The target is the ribosomal subunit interface protein from a Pseudobdellovibrionaceae bacterium, and the binder is a 65-residue miniprotein.

Target sequence: MLTQDVRVHFLGFHPAEKTEQRLEAWARDLHEEGPSESNLKAIYTKQGREYQGELRVTSRVGQFYVVARGVNLYSVARDAMKRMRRQLEKWKTVRFHPHADIAAPNPTDDSTEQQRLASLERELAI
Starting binder sequence: MSIDDLLDIALDLFDEYKDYMDSSVVYELADLLGEMMEAIDEDEAAFLRYYDQFMELFNRVIRNQ

Predicted starting complex, target first:
């Protein structure tokens, strides 16, 4: 069985197959921008008319978490990926700029969102 | 300009202006975006009709500010 390093999940709805494929492709593009040997997990939740998109990138160098909310699935996905790209760019800048602080900051700093994501992962058995 | 570019334009306009519109308009635009998303890889003519409807409603609301 092949190990997947990019996984996309949907809670409270099932998107059309083409929509699912498109979001998976976006997630793979984002994963290629992150640390080597990382895992990317995306969770899209629908409740009523609103969507939430949560992204987690896990690697040996750290964990990165973002969340976005809105009323259109693609709008939410783009916002979450834009937020993740900002975190990944900060990580690349610190790593590749030798004038940065001697003690590099931990890229994971939102314990409430980290706890929420961990709970969702437990519910999904992922 | 590709149909993927048109979807990106519509999403960019929606995201920039949604906080300045009535919620009923925001939901209607979001529904049109959803129809565009479903059509984009299946029916280009339908996509373009939904895109035109989106732009027509968006411009009517923004220009009447």
């Amino acid at each position: 069985m092949l190990t997947q390093d990019v996984r996309v999940h949907f809670l409270g709805f099932h998107p059309a197959e083409k929509t699912e494929q498109r979001l998976e492709a976006w997630a793979r593009d984002l994963h290629e921008e992150g640390p080597s040997e990382s895992n990317l997990k995306a969770i899209y939740t629908k409740q009523g008319r609103e969507y939430q998109g949560e992204l987690r990138v896990t690697s040996r160098v750290g964990q990165f978490y973002v969340v976005a909310r809105g009323v259109n699935l693609y709008s939410v996905a783009r916002d979450a990926m834009k937020r993740m790209r900002r975190q990944l760019e900060k990580w690349k800048t610190v790593r590749f700029h030798p004038h940065a602080d001697i003690a590099a900051p931990n890229p994971t700093d939102d314990s409430t969102e980290q706890q929420r994501l961990a709970s969702l992962e437990r519910e999904l058995a992922i | 300009m590709s149909i993927d570019d048109l979807l990106d334009i519509a999403l960019d306009l929606f995201d920039e202006y949604k906080d300045y519109m009535d919620s009923s308009v925001v939901y209607e635009l979001a529904d049109l975006l959803g129809e565009m998303m479903e059509a984009i890889d299946e029916d280009e003519a339908a996509f373009l009709r939904y895109y035109d409807q989106f732009m027509e409603l968006f411009n009517r609301v923004i220009r009447n500010q």

Nothing here has been measured in a lab: a prediction model supplies the structures, and its rating of the interface decides each outcome.

Problem: Two positions on the binder's first helix change together. Asp12 forms a salt bridge with the target's Arg78, and Phe14 packs against the target's Ser75. Could you give me your best estimate of whether D12Y + F14E strengthens, weakens or preserves binding to the target?

Solution: Weakens, by this estimate. The starting design remains the incumbent. The model does not place the variant reliably, so its new contacts cannot be read. One plausible factor is that Tyr12 has no negative charge to offer Arg78, but the pair does not show which substitution matters more.

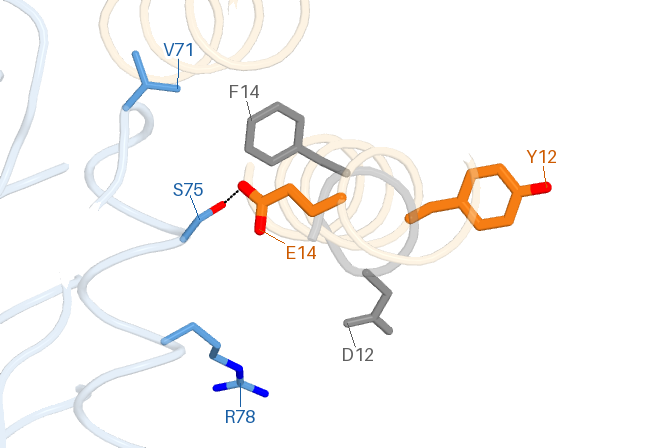
D12Y + F14E beside the target's Val71, Ser75 and Arg78, with the old side chains gray, the new ones orange and the target's residues blue. Only one of the repeated predictions is pictured each time, with dashes for its possible hydrogen bonds; the text follows the consensus of the predictions, so the two can differ.

Problem: In the incumbent, Asp8 on helix 1 reaches the target's Arg78 only through a hydrogen bond from its backbone. Gly34 on helix 2 makes little more than glancing contact with the target's Asn72. Explain whether the D8E + G34D variant gains or loses affinity for the target compared with the running best.

Solution: It is predicted to gain affinity. Both substitutions carry forward into a new incumbent. Glu8 now forms a salt bridge with Arg78, and Asp34 hydrogen-bonds to Asn72. The likely reason is that two acidic side chains now find partners, though their shares of the gain are not separated.

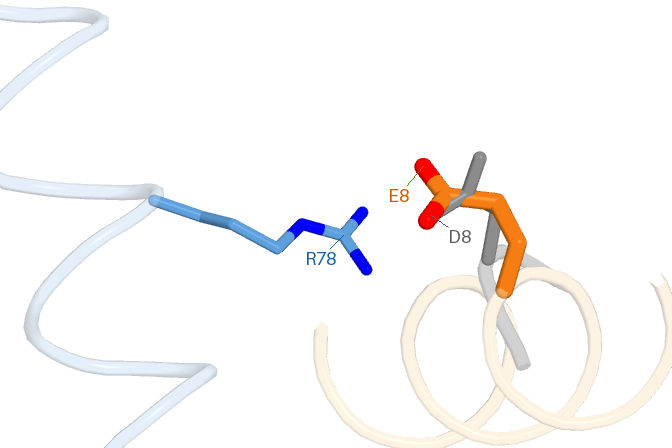
D8E, drawn with the target's Arg78.

Problem: The binder's own Lys18, on helix 1, hydrogen-bonds to the target's Ser75. Across on helix 2, Tyr27 packs against the target's Arg49 and Val71. Predict the consequence of K18L + Y27H for target engagement.

Solution: Probably much weaker engagement. The incumbent stays as it is. The variant's placement is too uncertain to name new contacts. His27 is smaller and more polar than Tyr, which may suit Val71 less well, but the loss of Lys18 could contribute too.

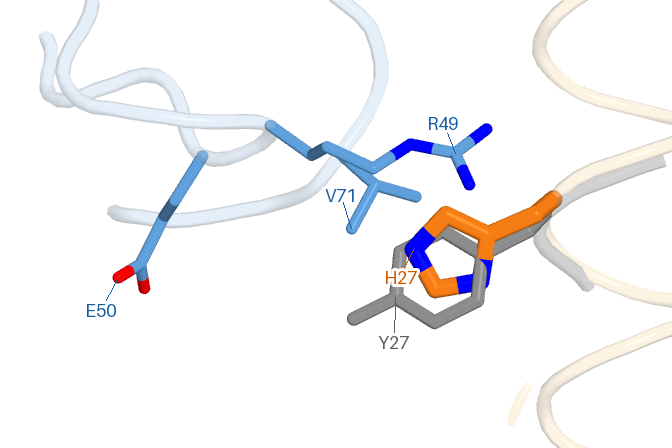
Y27H, drawn with the target's Arg49, Glu50 and Val71.

Problem: Leu11, on helix 1, packs against the target's Tyr74 and Arg78. Tyr27 still covers Arg49 and Val71 from helix 2. Is L11I + Y27A likely to strengthen binding?

Solution: No, it probably weakens it, and by a wide margin. Neither substitution is kept. Again the model gives no dependable placement. Ala27 has far less surface than Tyr to lay against the target, a reasonable suspect, while the effect of Ile11 remains hidden inside the pair.

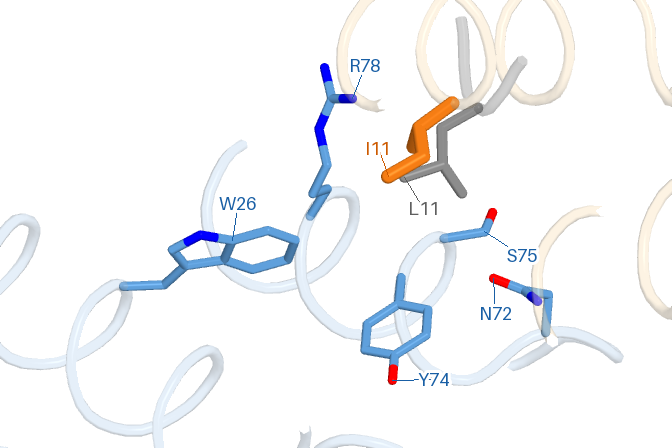
L11I, drawn with the target's Trp26, Asn72, Tyr74, Ser75 and Arg78.

Problem: This step makes one substitution. Phe14 on helix 1 packs against the target's Ser75, and Tyr would keep the ring while adding a hydroxyl. Could you give me your best estimate of whether F14Y strengthens, weakens or preserves binding to the target?

Solution: Weakens, by this estimate. Phe14 stays in the incumbent. Tyr14 still packs against Ser75, so the listed contacts do not explain the drop. The added polar group is the only chemical difference, but why it should hurt is not visible.

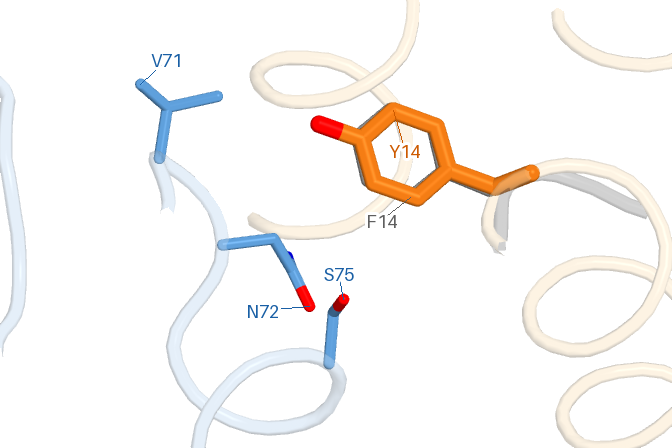
F14Y, drawn with the target's Val71, Asn72 and Ser75.

Problem: Near the start of helix 1, Asp4 forms a salt bridge with the target's Arg22. Trp would replace a small acid with a large aromatic side chain. Explain whether the D4W variant gains or loses affinity for the target compared with the running best.

Solution: It is predicted to lose affinity, so Asp4 is retained. Trp4 still touches Arg22, now by packing rather than through a salt bridge. Perhaps so bulky a side chain fits poorly here, though the contacts alone do not settle it.

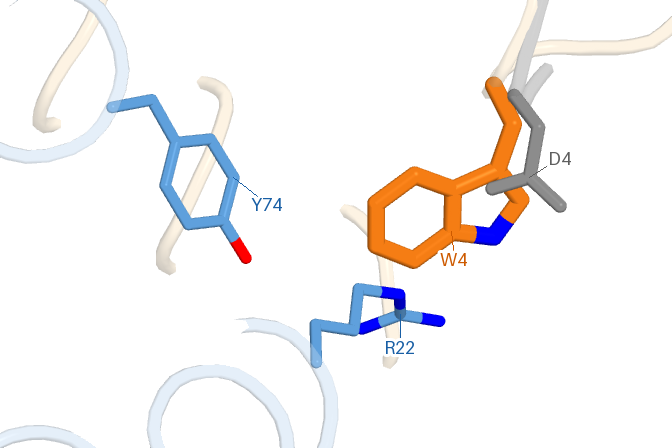
D4W, drawn with the target's Arg22 and Tyr74.

Problem: Asp12 holds its salt bridge with the target's Arg78, while Ala30 on helix 2 packs against the target's Val71. Predict the consequence of D12Y + A30K for target engagement.

Solution: Probably much weaker engagement. The incumbent is unchanged. No trustworthy contacts can be assigned to either new side chain. Lys30 puts a long, charged chain where a small one sat against Val71, which may be costly, but Tyr12 also gives up a charge, and the two effects cannot be told apart.

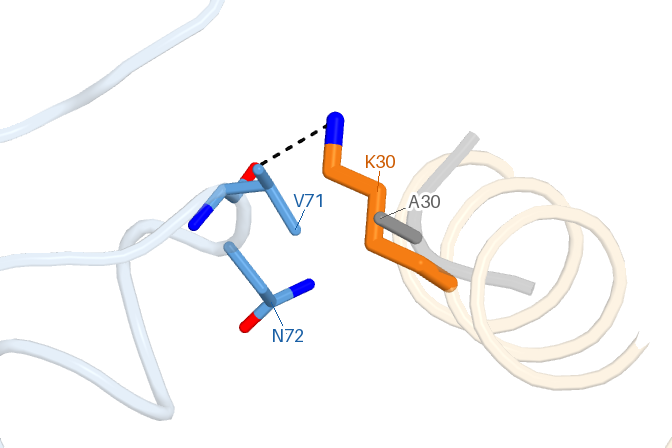
A30K, drawn with the target's Val71 and Asn72.

Problem: Two neighbors on helix 1 change at once. Leu11 packs against the target's Tyr74 and Arg78, and Phe14 against its Ser75. Is L11Q + F14W likely to strengthen binding?

Solution: No, it probably weakens it, and severely. Leu11 and Phe14 both stay. The variant's position on the target is unclear. A likely contributor is Gln11, whose polar side chain replaces a greasy one beside Tyr74, but Trp14 may share the blame.

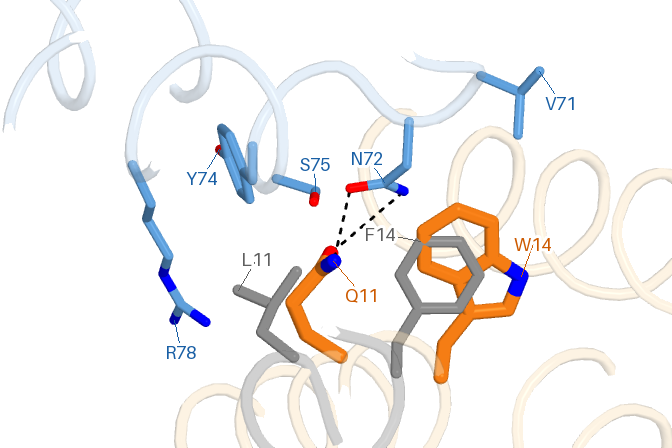
L11Q + F14W, drawn with the target's Val71, Asn72, Tyr74, Ser75 and Arg78.

Problem: Asp12 and Asp15, both on helix 1, each form a salt bridge with the target's Arg78. Asp15 also hydrogen-bonds to the target's Ser75. Could you give me your best estimate of whether D12E + D15M strengthens, weakens or preserves binding to the target?

Solution: Weakens it greatly, by this estimate. The incumbent keeps both aspartates. The new contacts cannot be resolved. Glu12 preserves the negative charge while Met15 removes one, so the loss at position 15 is the more natural suspect, though not a proven one.

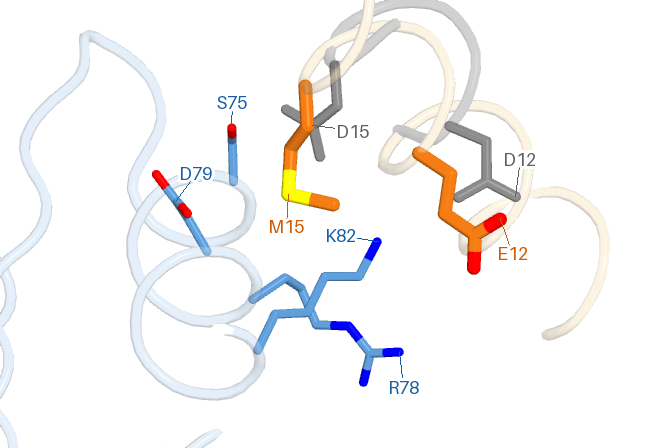
D15M + D12E, drawn with the target's Ser75, Arg78, Asp79 and Lys82.

Problem: On helix 2, Tyr27 packs against the target's Arg49 and Val71, and Ile40 packs against its Arg22. Explain whether the Y27I + I40Y variant gains or loses affinity for the target compared with the running best.

Solution: It is predicted to lose affinity, and the incumbent stands. Ile27 keeps Arg49 but drops Val71. Tyr40 packs against Arg22 and adds a hydrogen bond to it, while the binder's Asp41 loses its salt bridge with that same arginine. Phe14 gains packing on Asn72. The losses at Val71 and Arg22 may outweigh the gains, but the pair leaves this open.

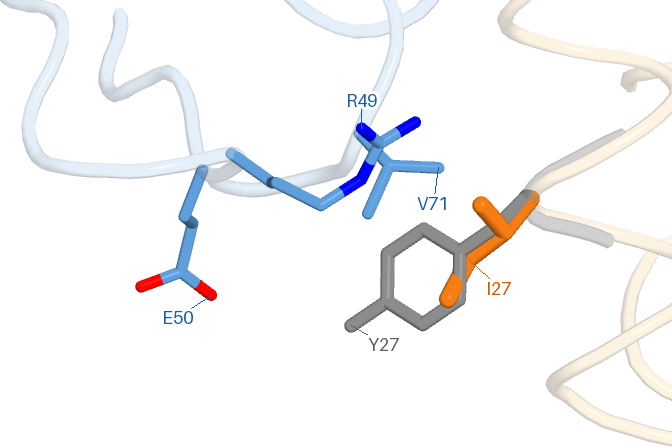
Y27I, drawn with the target's Arg49, Glu50 and Val71.

Problem: Asp4 makes its salt bridge with the target's Arg22, and Leu33 on helix 2 packs against the target's Asn72. Predict the consequence of D4S + L33Q for target engagement.

Solution: Probably much weaker engagement. Neither substitution is carried forward. The model does not settle on a clear placement. Gln33 swaps a greasy side chain for a polar one, a possible cause, but Ser4 changes at the same time and neither is tested alone.

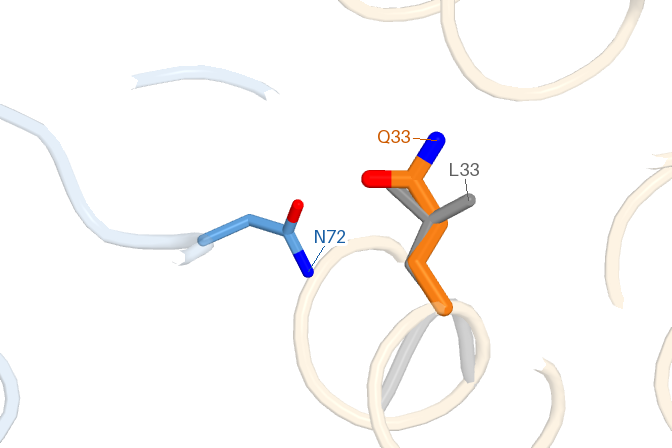
L33Q, with the variant laid onto the earlier design's pose and the target's Asn72 drawn.

Problem: Asp4 still pairs with the target's Arg22, and Ala30 still packs against the target's Val71. Is D4K + A30S likely to strengthen binding?

Solution: Yes, likely. Both substitutions join the incumbent. Lys4 has no lasting contact with the target, but Ser30 hydrogen-bonds to Asn72 through both its side chain and its backbone. Elsewhere, Phe14 packs on Asn72, and Met37 packs on Trp26 and makes a backbone hydrogen bond to Arg22. In exchange, Leu7 and Leu11 lose Tyr74, and the binder's Lys18 loses Ser75. Ser30's new polar contacts are the likeliest source of the gain, though Lys4 is not isolated.

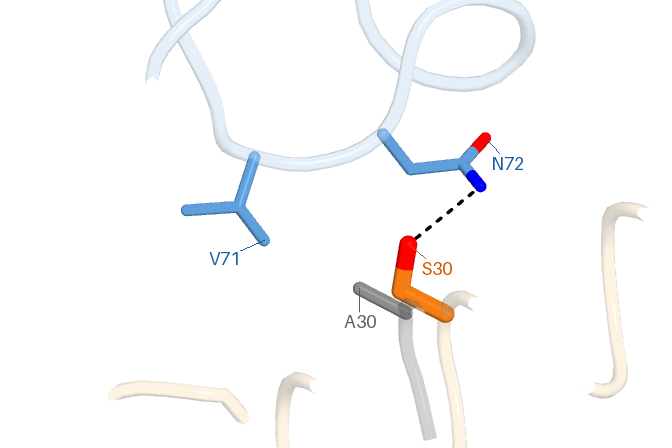
A30S, drawn with the target's Val71 and Asn72.

Problem: In this newer incumbent, Leu11 packs against the target's Ser75 and Arg78. Phe would put a larger, aromatic side chain there. Could you give me your best estimate of whether L11F strengthens, weakens or preserves binding to the target?

Solution: Strengthens, by this estimate. Phe11 enters the incumbent. It packs against Tyr74 as well as Ser75 and Arg78, and the binder's Met37 now packs on Arg22. The probable reason is that the bigger ring covers more of the target. As the only substitution in this step, L11F accounts for the gain.

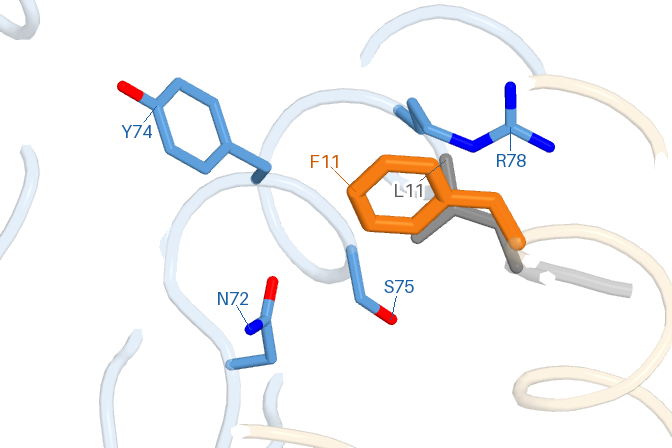
L11F, drawn with the target's Asn72, Tyr74, Ser75 and Arg78.

Problem: Tyr27 on helix 2 packs against the target's Arg49 and Val71. Leu is greasy too, but smaller and without a ring. Explain whether the Y27L variant gains or loses affinity for the target compared with the running best.

Solution: Neither; affinity is predicted to be conserved. With no gain to bank, the incumbent keeps Tyr27. Leu27 lets go of Arg49 but still packs on Val71, which suggests that greasy contact with Val71 is the more useful part of this position.

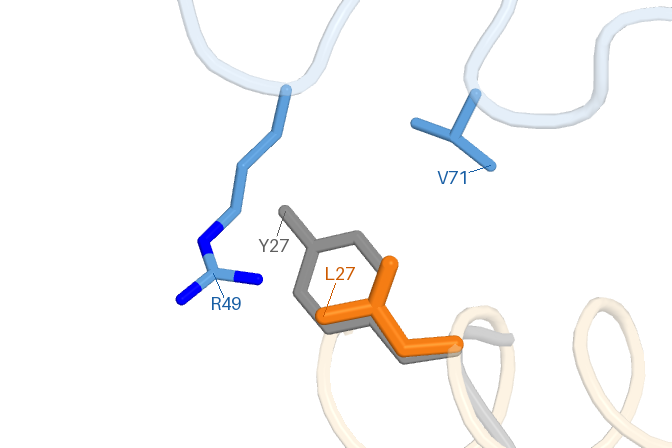
Y27L, drawn with the target's Arg49 and Val71.

Problem: Tyr27 sits against the target's Arg49 and Val71, while Glu42, in the loop after helix 2, forms a salt bridge with the target's Lys18. Predict the consequence of Y27R + E42D for target engagement.

Solution: Probably weaker engagement. Tyr27 and Glu42 are retained. Asp42 keeps the salt bridge with Lys18, whereas Arg27 lies close to Arg49, and two positive charges repel. That makes Arg27 the likelier cause, although the step does not test it alone.

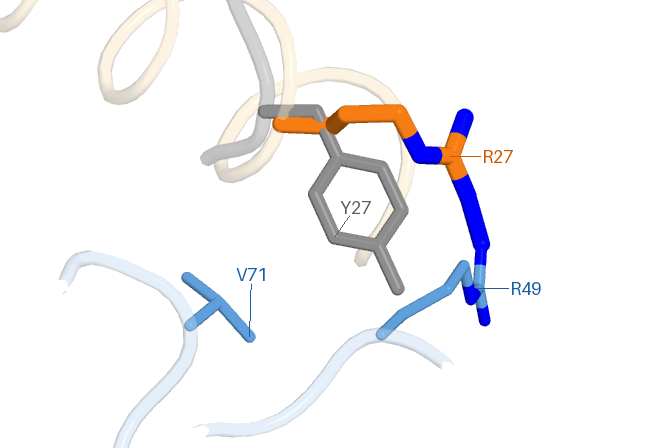
Y27R, drawn with the target's Arg49 and Val71.

Problem: Phe11 packs against the target's Tyr74, Ser75 and Arg78, and Phe14 against its Asn72 and Ser75. Is F11Q + F14K likely to strengthen binding?

Solution: No, it probably weakens it, and by a large amount. The incumbent keeps both rings. The binder is modelled in a different pose, with neither Gln11 nor Lys14 holding any lasting contact with the target. Replacing two greasy rings with polar or charged chains plausibly removes what anchored this helix, but the two losses are not separated.

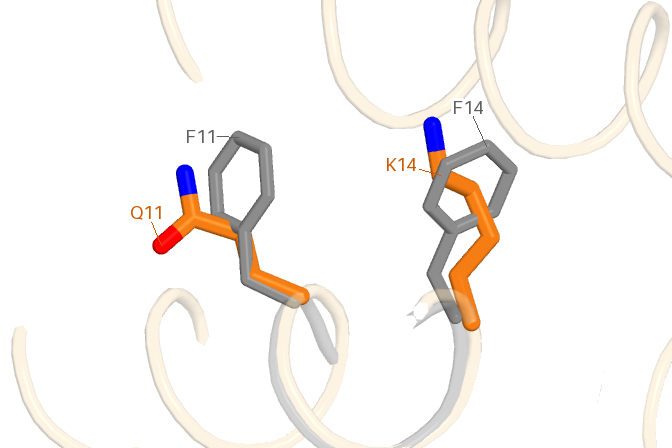
F11Q + F14K, with the old binder laid onto the new pose and no target residue close enough to draw.

The incumbent after this last step is the best design overall. It carries D4K, D8E, L11F, A30S and G34D, and is predicted to be far better than the starting design.

Final binder sequence: MSIKDLLEIAFDLFDEYKDYMDSSVVYELSDLLDEMMEAIDEDEAAFLRYYDQFMELFNRVIRNQ

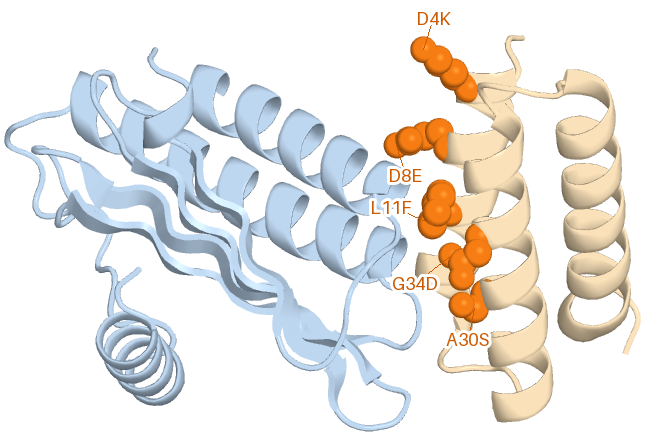
The whole final complex, with the target pale blue, the binder pale orange and the side chains that differ from the start shown as orange spheres.

What does this target want from a binder? The predictions favor greasy side chains at the center of helix 1, framed by acids. Position 11 does best with Phe, the clearest single lesson; Gln there appears only in steps that fail badly. Position 14 favors Phe: Tyr alone is worse, and Glu, Trp and Lys all sit in losing pairs.

The target's basic residues call for negative charge. Glu8, Asp12 and Asp15 face Arg78, with Asp12 also reaching Lys82, while Asp41 and Glu42 pair with Arg22 and Lys18. Position 4 appears less dependent on its acid, since Lys is accepted there alongside A30S, but Trp alone is unfavorable.

On helix 2, position 27 wants a greasy side chain that reaches Val71. Tyr and Leu serve about equally, while His, Ala, Ile and Arg appear only in losing pairs. Position 30 favors something small, with Ser able to hydrogen-bond to Asn72, and Asp34 adds another polar link to that residue. Met37, never varied here, bridges Arg22, Trp26 and Tyr74.

The patterns to avoid are polar side chains at position 11, positive charge near Arg49, and the loss of acids facing Arg78. Where substitutions came in pairs, treat the advice as a lead to test singly.